# Designing a minibinder for a helical surface of ClpS

A tryptophan sits at the heart of this site on ClpS, the ATP-dependent Clp protease adapter protein of Candidatus Nitrosoglobus terrae. Its indole offers both a broad nonpolar face and a hydrogen bond donor, on a helical surface that mixes hydrophobic side chains with glutamates. All structures and outcomes here are computed predictions, and none comes from an experiment.

Target sequence: MGWLMGKLYPDEGNKDIFAIGVAKPKIKPPSMYKVVMLNDDYTPMEFVVKILQTFFAMNLEQATRIMWQVHIEGQGICGVFTYEIAETKMAQVNEYSVNNQHPLKCILEKA

Starting minibinder, 89 residues: SEEKKRRYLKFIFKLFEELLKEKGAKRVSAELVKNFIEVSEEAFKQLPPDMLIEFLEEFLERYGDKMSEEDIEAVVEFIKKLIEEKKKQ

The predicted pose of the binder on its target:
Amino acid sequence: MGWLMGKLYPDEGNKDIFAIGVAKPKIKPPSMYKVVMLNDDYTPMEFVVKILQTFFAMNLEQATRIMWQVHIEGQGICGVFTYEIAETKMAQVNEYSVNNQHPLKCILEKA
Amino acid sequence: SEEKKRRYLKFIFKLFEELLKEKGAKRVSAELVKNFIEVSEEAFKQLPPDMLIEFLEEFLERYGDKMSEEDIEAVVEFIKKLIEEKKKQ
């Protein structure tokens, strides 16, 4: 069976003694994930704005809008990314928060 | 709570000052103020009419000399609109 070879070396209708055709695997778009910041009663609002600017490349206006959503609505969406990038962003925020002695955290939600 | 809402008001002024510094703004247009209020819409929704009046009074005290009369009138009218919307709730 040439399924693994078809994944790397596309071949439809080819065959060789090899006469077996090797087809490229069909690649589906990756699932996207929301990085969701959760409110708490202890993390300063200034720290939240700094996090959003630092790790999500938001300007002050964007970071301010999301910070108010987190504080007042209980959570806010920081961005939408592929799983690997979203996980990295979540880990960066959570580790940075711990290192600064704040309980602020993010979680992932499938978009 | 009342204490929580007063902290919102204090932080609103802190954020606006940071915005001015970031933009390098020497003047304060009504458009800049309206955009800032919309950015902080969730916080302004929490402020009762008397605190919106406090915001307006302190804002004009701090920044009125950097604004045209037309811009001041526009901001006053915008805040009056927010207060009227709260009276209908």
């Amino acid at each position: 069976m040439g399924w693994l070879m078809g994944k790397l070396y596309p071949d439809e209708g080819n065959k060789d003694i090899f006469a077996i055709g090797v087809a490229k695997p069909k690649i589906k778009p990756p699932s996207m994930y929301k990085v969701v910041m959760l409110n708490d009663d202890y993390t300063p609002m200034e720290f939240v704005v700094k996090i959003l600017q630092t790790f999500f490349a938001m300007n002050l206006e964007q970071a301010t809008r999301i910070m108010w959503q987190v504080h007042i609505e209980g959570q806010g969406i920081c961005g939408v990314f592929t799983y690997e990038i979203a996980e990295t962003k979540m880990a960066q925020v959570n580790e940075y928060s711990v290192n600064n002695q704040h309980p602020l955290k993010c979680i992932l939600e499938k978009a | 709570s009342e204490e929580k809402k007063r902290r919102y008001l204090k932080f609103i002024f802190k954020l606006f000052e940071e915005l001015l510094k970031e933009k390098g703004a020497k003047r304060v247009s009504a458009e800049l103020v309206k955009n800032f209020i919309e950015v902080s819409e969730e916080a302004f929704k929490q402020l009762p009419p008397d605190m919106l009046i406090e915001f307006l009074e302190e804002f004009l005290e701090r920044y009125g000399d950097k604004m045209s009369e037309e811009d001041i009138e526009a901001v006053v009218e915008f805040i009056k609109k927010l207060i009227e919307e709260k009276k209908k709730q």

The binder meets ClpS with two helices. On helix 1, Y8 lies against target W68, H71 and I72, F11 reaches target M45, E46, M67 and W68, and L15 also touches W68. Binder K14 and K23 form salt bridges with target E46 and E61, respectively. On helix 2, N35 and V39 meet target E61, S40 and A43 rest on W68, E42 lies near E73, and Q46 touches I72. Each round makes replacements in the incumbent, the best design so far.

## Round 1: I12V/N35L/V39Q

I12V/N35L/V39Q is predicted to be very harmful. In the starting design, binder I12 grazes target W68, N35 hydrogen bonds to target E61, and V39 rests against E61 and T64. The variant has no reliable placement on ClpS. Leucine cannot make the side-chain hydrogen bond, and glutamine may be too long for the valine's space, but their effects cannot be separated. The starting design stays.

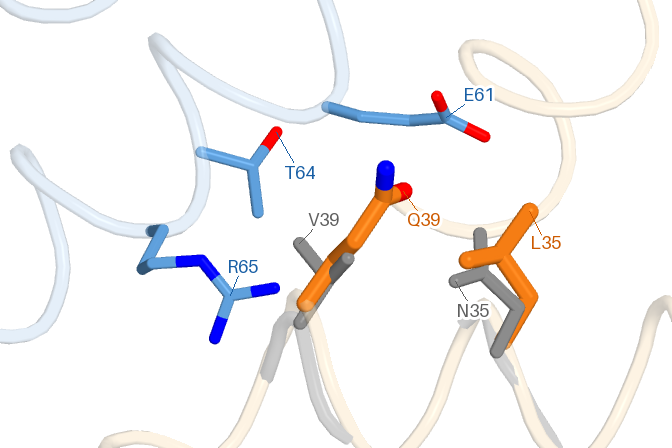
V39Q and N35L near target E61, T64 and R65, with the variant laid onto the earlier pose, old side chains in gray, new ones in orange and target residues in blue. Dashes in these pictures mark polar contacts in a single prediction; the text counts only contacts that most of the models share.

## Round 2: Y8Q/E22F/E38Q

With Y8Q/E22F/E38Q, the modelled interaction gets much weaker. Binder Y8 spreads its ring across target W68, H71 and I72 and hydrogen bonds to H71, whereas E22 only brushes target Q53 and L60, and E38 target R65. No dependable arrangement emerges for the variant, which is dropped. Losing the aromatic ring is a plausible cause, though it is not tested alone.

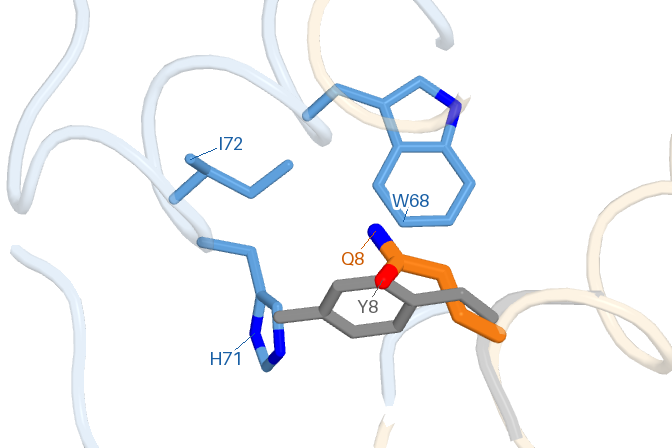
Y8Q beside target W68, H71 and I72, with the variant overlaid on the earlier pose.

## Round 3: Y8N/E22L/K23I

Y8N/E22L/K23I is predicted to be harmful and is not kept. Asparagine is too small to cover the target surface that binder Y8 covers, and isoleucine cannot reproduce the salt bridge from K23 to target E61. Either loss could matter, as could the leucine at 22, but the variant's position is too uncertain to show new contacts.

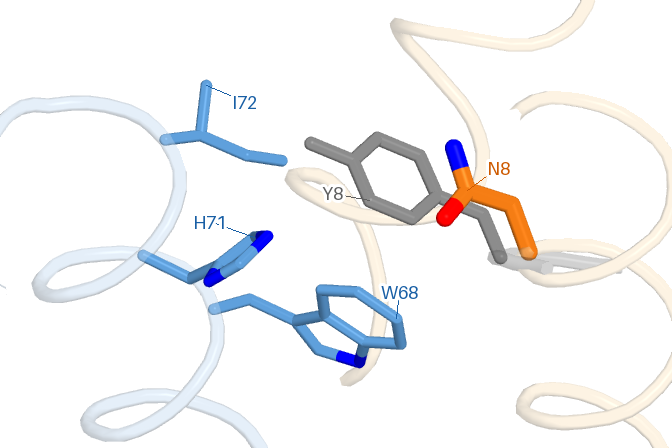
Y8N superimposed on the earlier pose, with target W68, H71 and I72.

## Round 4: E38K

E38K is predicted to be harmless, leaving the interaction about the same. On binder helix 2, glutamate and lysine alike make only glancing contact with target R65. Reversing a charge beside an arginine might seem costly, so the indifference suggests that this side chain contributes little. The starting design remains the incumbent.

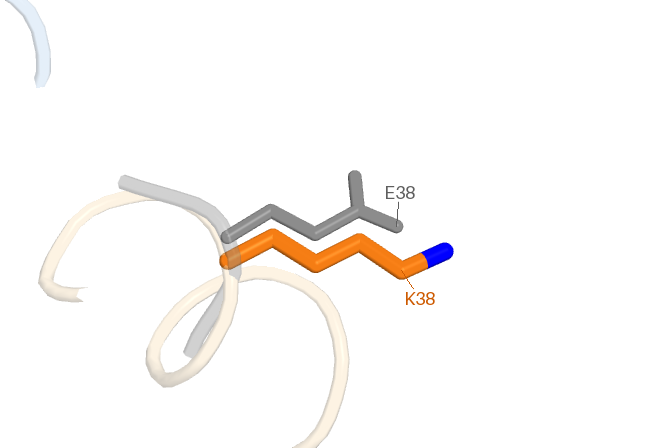
E38K on the binder, with no target residue near enough to be drawn.

## Round 5: K4E/K23R/V39T

The modelled interaction gets stronger with K4E/K23R/V39T, which becomes the incumbent. Binder position 4 skims target H71 before and after, and R23 keeps the salt bridge to target E61. Binder T39, branched like valine but more polar, still rests on E61 while giving up target T64. Binder E22 also comes close to the like-charged E61. These contacts do not readily explain the gain, and no single replacement can take the credit.

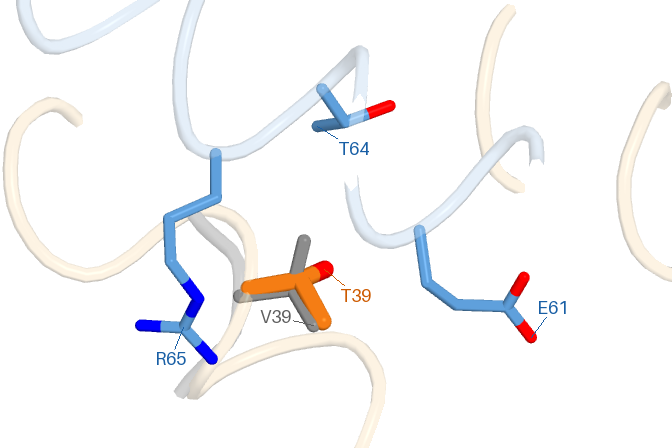
V39T with target E61, T64 and R65.

## Round 6: L15K/E22L/E38S

L15K/E22L/E38S makes the modelled interaction far weaker. In the new incumbent, binder L15 sits against target T64, E22 leans on target L60, and E38 has a backbone hydrogen bond with target R65. The variant cannot be placed with confidence and is discarded. Lysine at 15 would bring a charge into largely nonpolar surroundings, a likely penalty, although the other replacements may contribute.

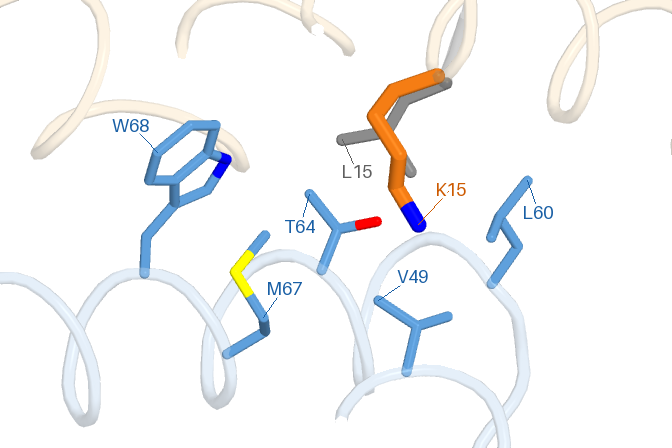
L15K laid onto the earlier pose among target V49, L60, T64, M67 and W68.

## Round 7: Y8H/K14P/L15A

Y8H/K14P/L15A is predicted to do severe harm, so the incumbent stands. The replacements shrink the binder ring that meets target W68, H71 and I72, remove the salt bridge to target E46, and shorten the side chain touching target T64. Proline is also liable to disrupt helix 1. With no credible bound arrangement for the variant, any of these could be responsible.

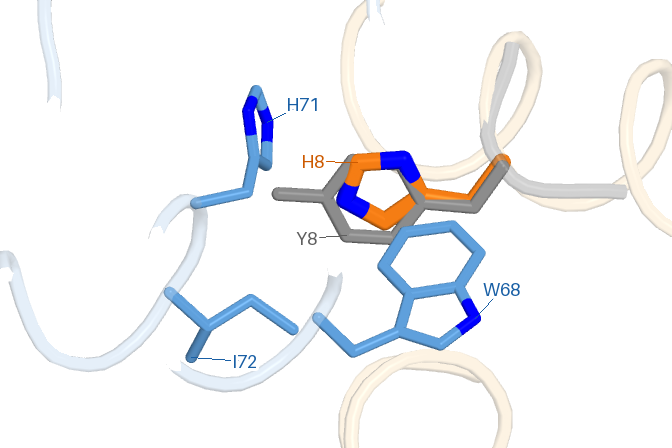
Y8H near target W68, H71 and I72, with the variant fitted onto the earlier pose.

## Round 8: L15Y/L19F/E38N

After L15Y/L19F/E38N, the modelled interaction is much weaker. Binder L15 contacts target T64, L19 lightly touches target L60 and E61, and E38 has its backbone hydrogen bond with target R65. Swapping both leucines for aromatic rings may crowd this face of helix 1, but the variant finds no trustworthy position in which to check that. It is set aside.

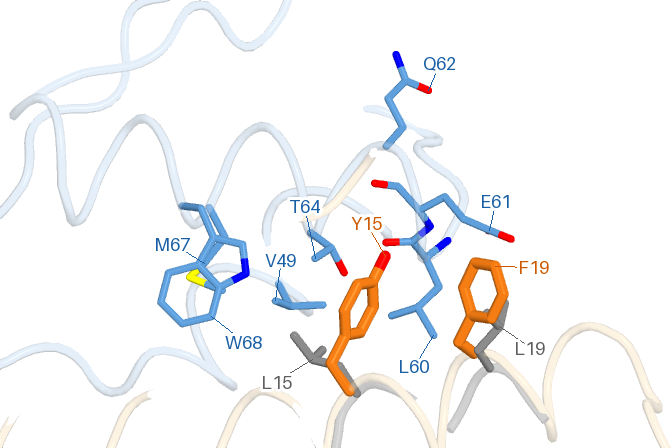
L15Y and L19F overlaid on the earlier pose, with target V49, L60, E61, Q62, T64, M67 and W68.

## Round 9: E42W

E42W alone is predicted to be very harmful and is rejected. Binder E42, on helix 2, lies near the like charge of target E73, so removing the acid could relieve repulsion. Yet with tryptophan the binder no longer docks convincingly. The large, rigid indole probably does not fit the space beside target W68.

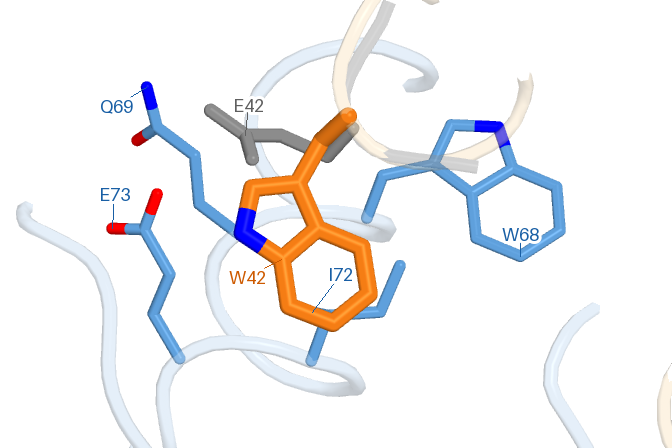
E42W set onto the earlier pose beside target W68, Q69, I72 and E73.

## Round 10: L19V

L19V sharply weakens the modelled interaction, and leucine stays. Binder L19 has only marginal contact with target L60 and E61, yet the valine variant lacks a well-defined placement. The contacts do not account for so large an effect. Valine is shorter and less suited to a helix, so it may disturb the binder's own structure.

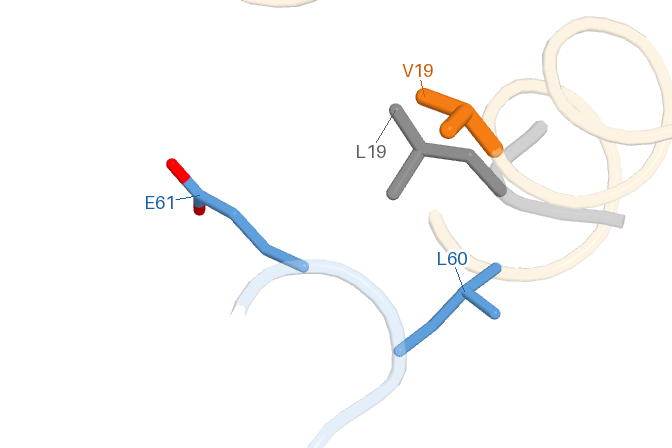
L19V with target L60 and E61.

## Round 11: F11Q

F11Q is predicted to be harmful. In the incumbent, binder F11 nestles among target M45, E46, V49, M67 and W68, while glutamine reaches only M45 and W68. Elsewhere, binder E4 gains a hydrogen bond to target H71, Y8 meets target M45, and E18 meets target L60. These additions apparently fail to make up for a poorly filled hydrophobic patch, and F11 is retained.

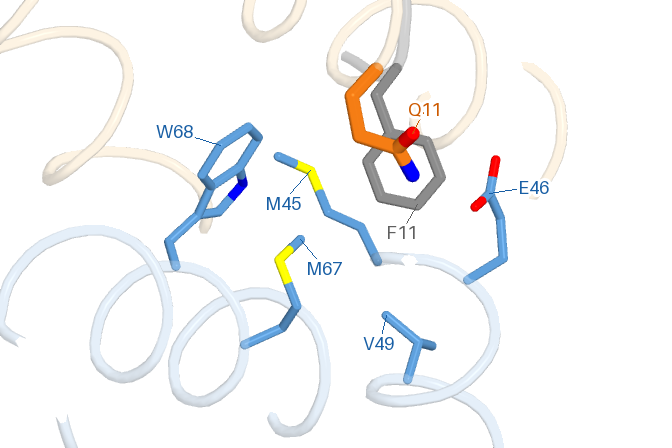
F11Q among target M45, E46, V49, M67 and W68.

## Round 12: F11W/T39S/Q46R

With F11W/T39S/Q46R, the modelled interaction becomes far weaker. Binder W11 touches target M45, W68 and H71 but misses E46, V49 and M67. Binder S39 keeps target E61 and adds a hydrogen bond between its backbone and that of R65, while R46 still rests on target I72.

Other changes look favorable: binder L15 meets target M45, L19 meets L60, E41 forms a salt bridge with R65, and E22 is no longer close to E61. The loss of phenylalanine's fit may outweigh them all, though it is not isolated here. The incumbent is unchanged.

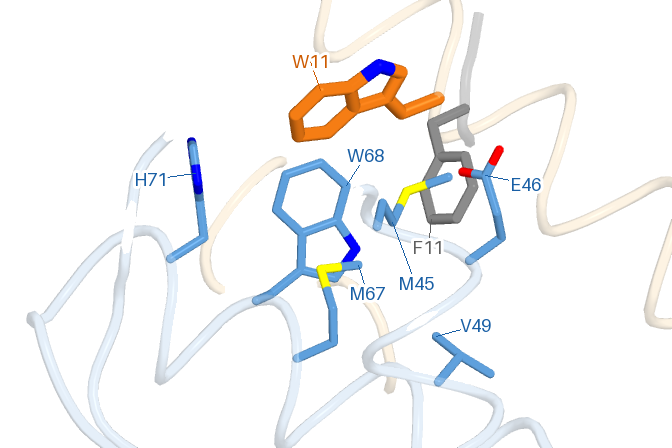
F11W with target M45, E46, V49, M67, W68 and H71.

## Round 13: F11Q/K14R/E22S

F11Q/K14R/E22S is predicted to be highly harmful and goes no further. It alters the binder's ring in the hydrophobic patch, its salt bridge partner for target E46 and its contact with target L60, leaving no reliable model of the complex. F11Q alone does less damage, which suggests an added cost from K14R, E22S or both.

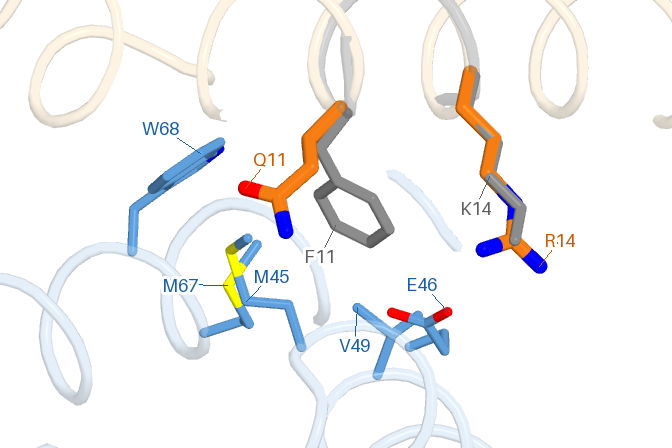
F11Q and K14R superimposed on the earlier pose, with target M45, E46, V49, M67 and W68.

## Round 14: E4R/F11Q/T39S

E4R/F11Q/T39S weakens the modelled interaction and is not adopted. Binder E4 grazes target H71, but R4 has no lasting partner. Binder Q11 touches target M45 and H71 and hydrogen bonds to the latter, abandoning E46, V49, M67 and W68. Binder S39 meets target E61 and T64 and makes a backbone-to-backbone hydrogen bond with R65. Meanwhile, binder E22 leaves target L60 and E61, and Q46 leaves I72. Again, new hydrogen bonds seem a poor substitute for the phenyl ring.

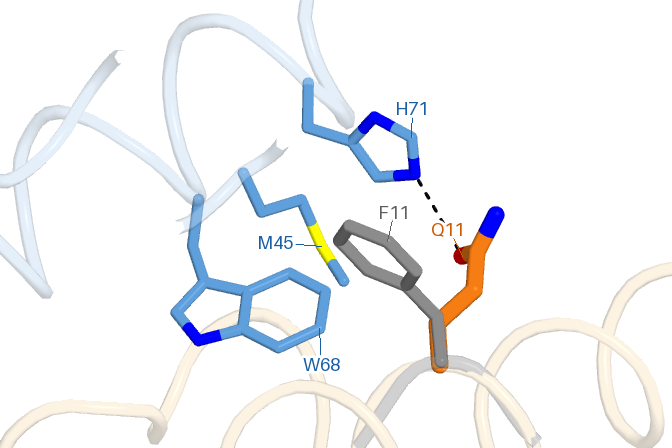
F11Q near target M45, W68 and H71, with the old binder laid onto the new pose.

## Round 15: F11I/E22I/T39N

F11I/E22I/T39N is predicted to be very harmful, and the incumbent holds. The original binder residues contact the patch around target M45, target L60 and target E61, respectively, but where their replacements sit is unresolved. Isoleucine is hydrophobic yet lacks phenylalanine's reach and flat face, which may matter, although the accompanying replacements prevent a firm conclusion.

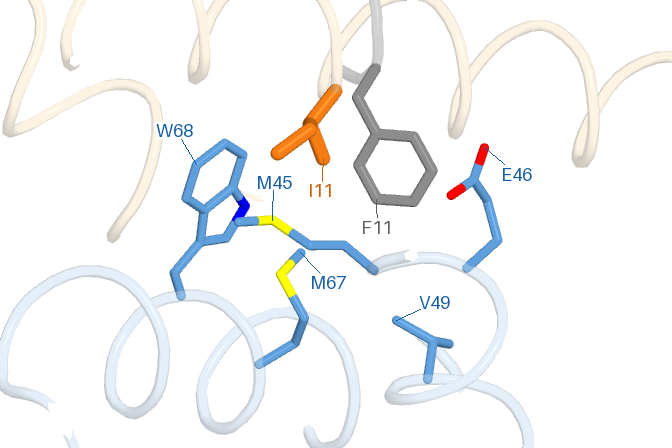
F11I with target M45, E46, V49, M67 and W68.

## Round 16: T39E

T39E leaves the modelled interaction weaker, so threonine is kept. Binder E39 still lies against target E61 and gains a salt bridge to R65. Binder E18 picks up target L60, while E38 loses its backbone hydrogen bond with R65. That loss, or the placement of one acid against another, may cost more than the salt bridge returns.

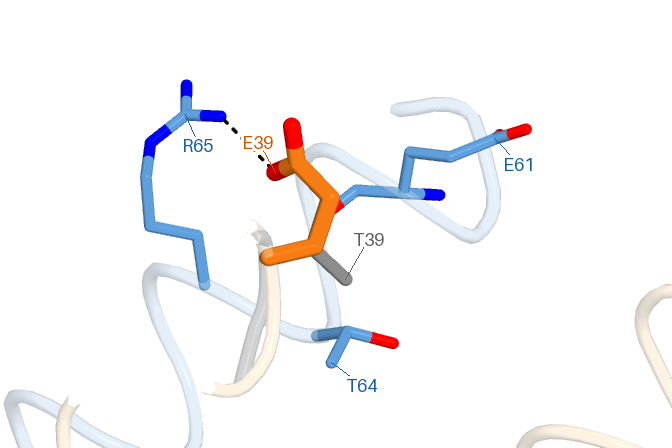
T39E beside target E61, T64 and R65.

## Round 17: E42L

E42L makes the modelled interaction much stronger and gives a new incumbent. Where the binder's glutamate sits near the negative charge of target E73, leucine settles against W68, Q69 and E73. The gain comes despite the loss of the backbone hydrogen bond between binder E38 and target R65. Leucine probably both relieves repulsion and adds nonpolar contact. Since tryptophan removes the same charge and fares badly, size and shape appear to matter too.

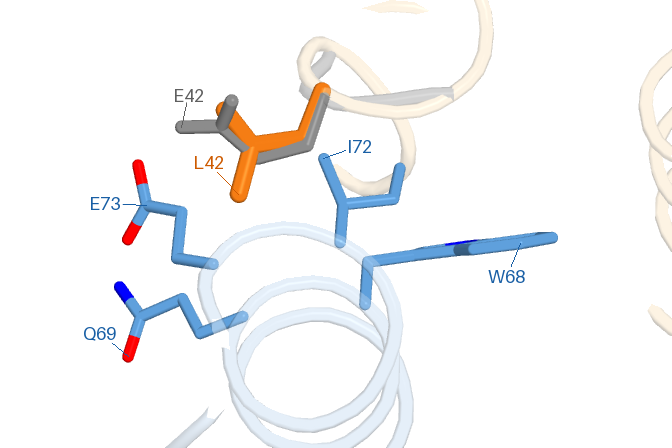
E42L with target W68, Q69, I72 and E73.

## Round 18: R7K/E18M/S40N

R7K/E18M/S40N is predicted to be helpful and is carried forward. Each binder position keeps its partner: 7 brushes target M45, 18 rests on target L60, and 40 both touches and hydrogen bonds to target W68. Binder T39 gains contact with target R65, while E22 loses L60. Methionine may suit the nonpolar L60 better than glutamate does, and asparagine may meet the indole more favorably, but their shares are unknown.

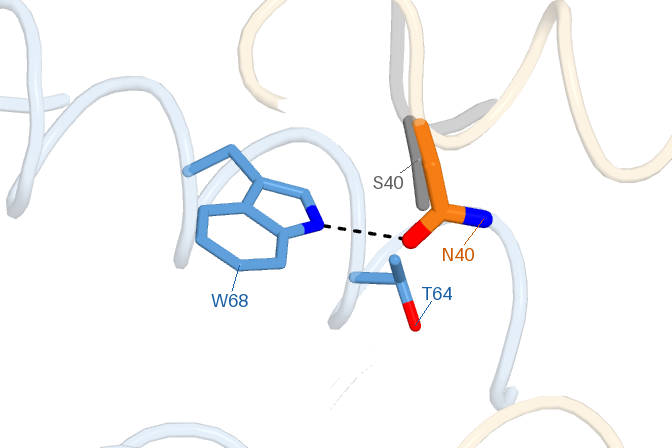
S40N with target T64 and W68.

## The resulting design: K4E/R7K/E18M/K23R/V39T/S40N/E42L

The best design combines rounds 5, 17 and 18. Its interface is predicted with confidence, and its modelled interaction is much stronger than that of the start.

Final sequence: SEEEKRKYLKFIFKLFEMLLKERGAKRVSAELVKNFIETNELAFKQLPPDMLIEFLEEFLERYGDKMSEEDIEAVVEFIKKLIEEKKKQ

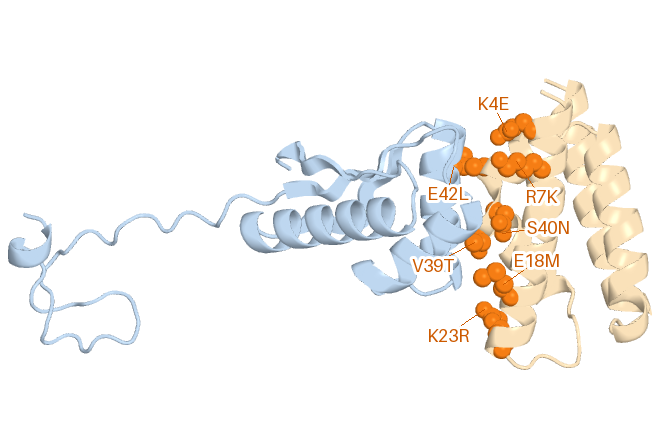
The whole final complex, with the target in pale blue, the binder in pale orange and side chains that differ from the start as orange spheres.

## What ClpS wants from a binder

The predictions favor surrounding target W68 with binder Y8, F11, L15, N40, L42 and A43, with N40 supplying a hydrogen bond. The clearest evidence supports phenylalanine at 11, filling the patch by target M45, V49 and M67, and leucine at 42, beside target Q69 and E73. Leucine is also preferred to valine at binder position 19, despite little direct contact. Tyrosine at 8 and leucine at 15 look worth keeping, though they change only alongside other replacements.

Around this core, the favored design pairs binder K14 and R23 with target E46 and E61 and hydrogen bonds E4 to target H71. It also sets M18 on target L60, Q46 on target I72, and the small, neutral T39 against target E61, T64 and R65.

The predictions argue against glutamine at binder position 11, glutamate at 39, and either glutamate or tryptophan at 42. Less certainly, they disfavor other hydrophobic shapes at 11, charge or extra bulk at 15, and proline in helix 1. Overall, they reward a close nonpolar fit around target W68 more consistently than an added hydrogen bond or salt bridge.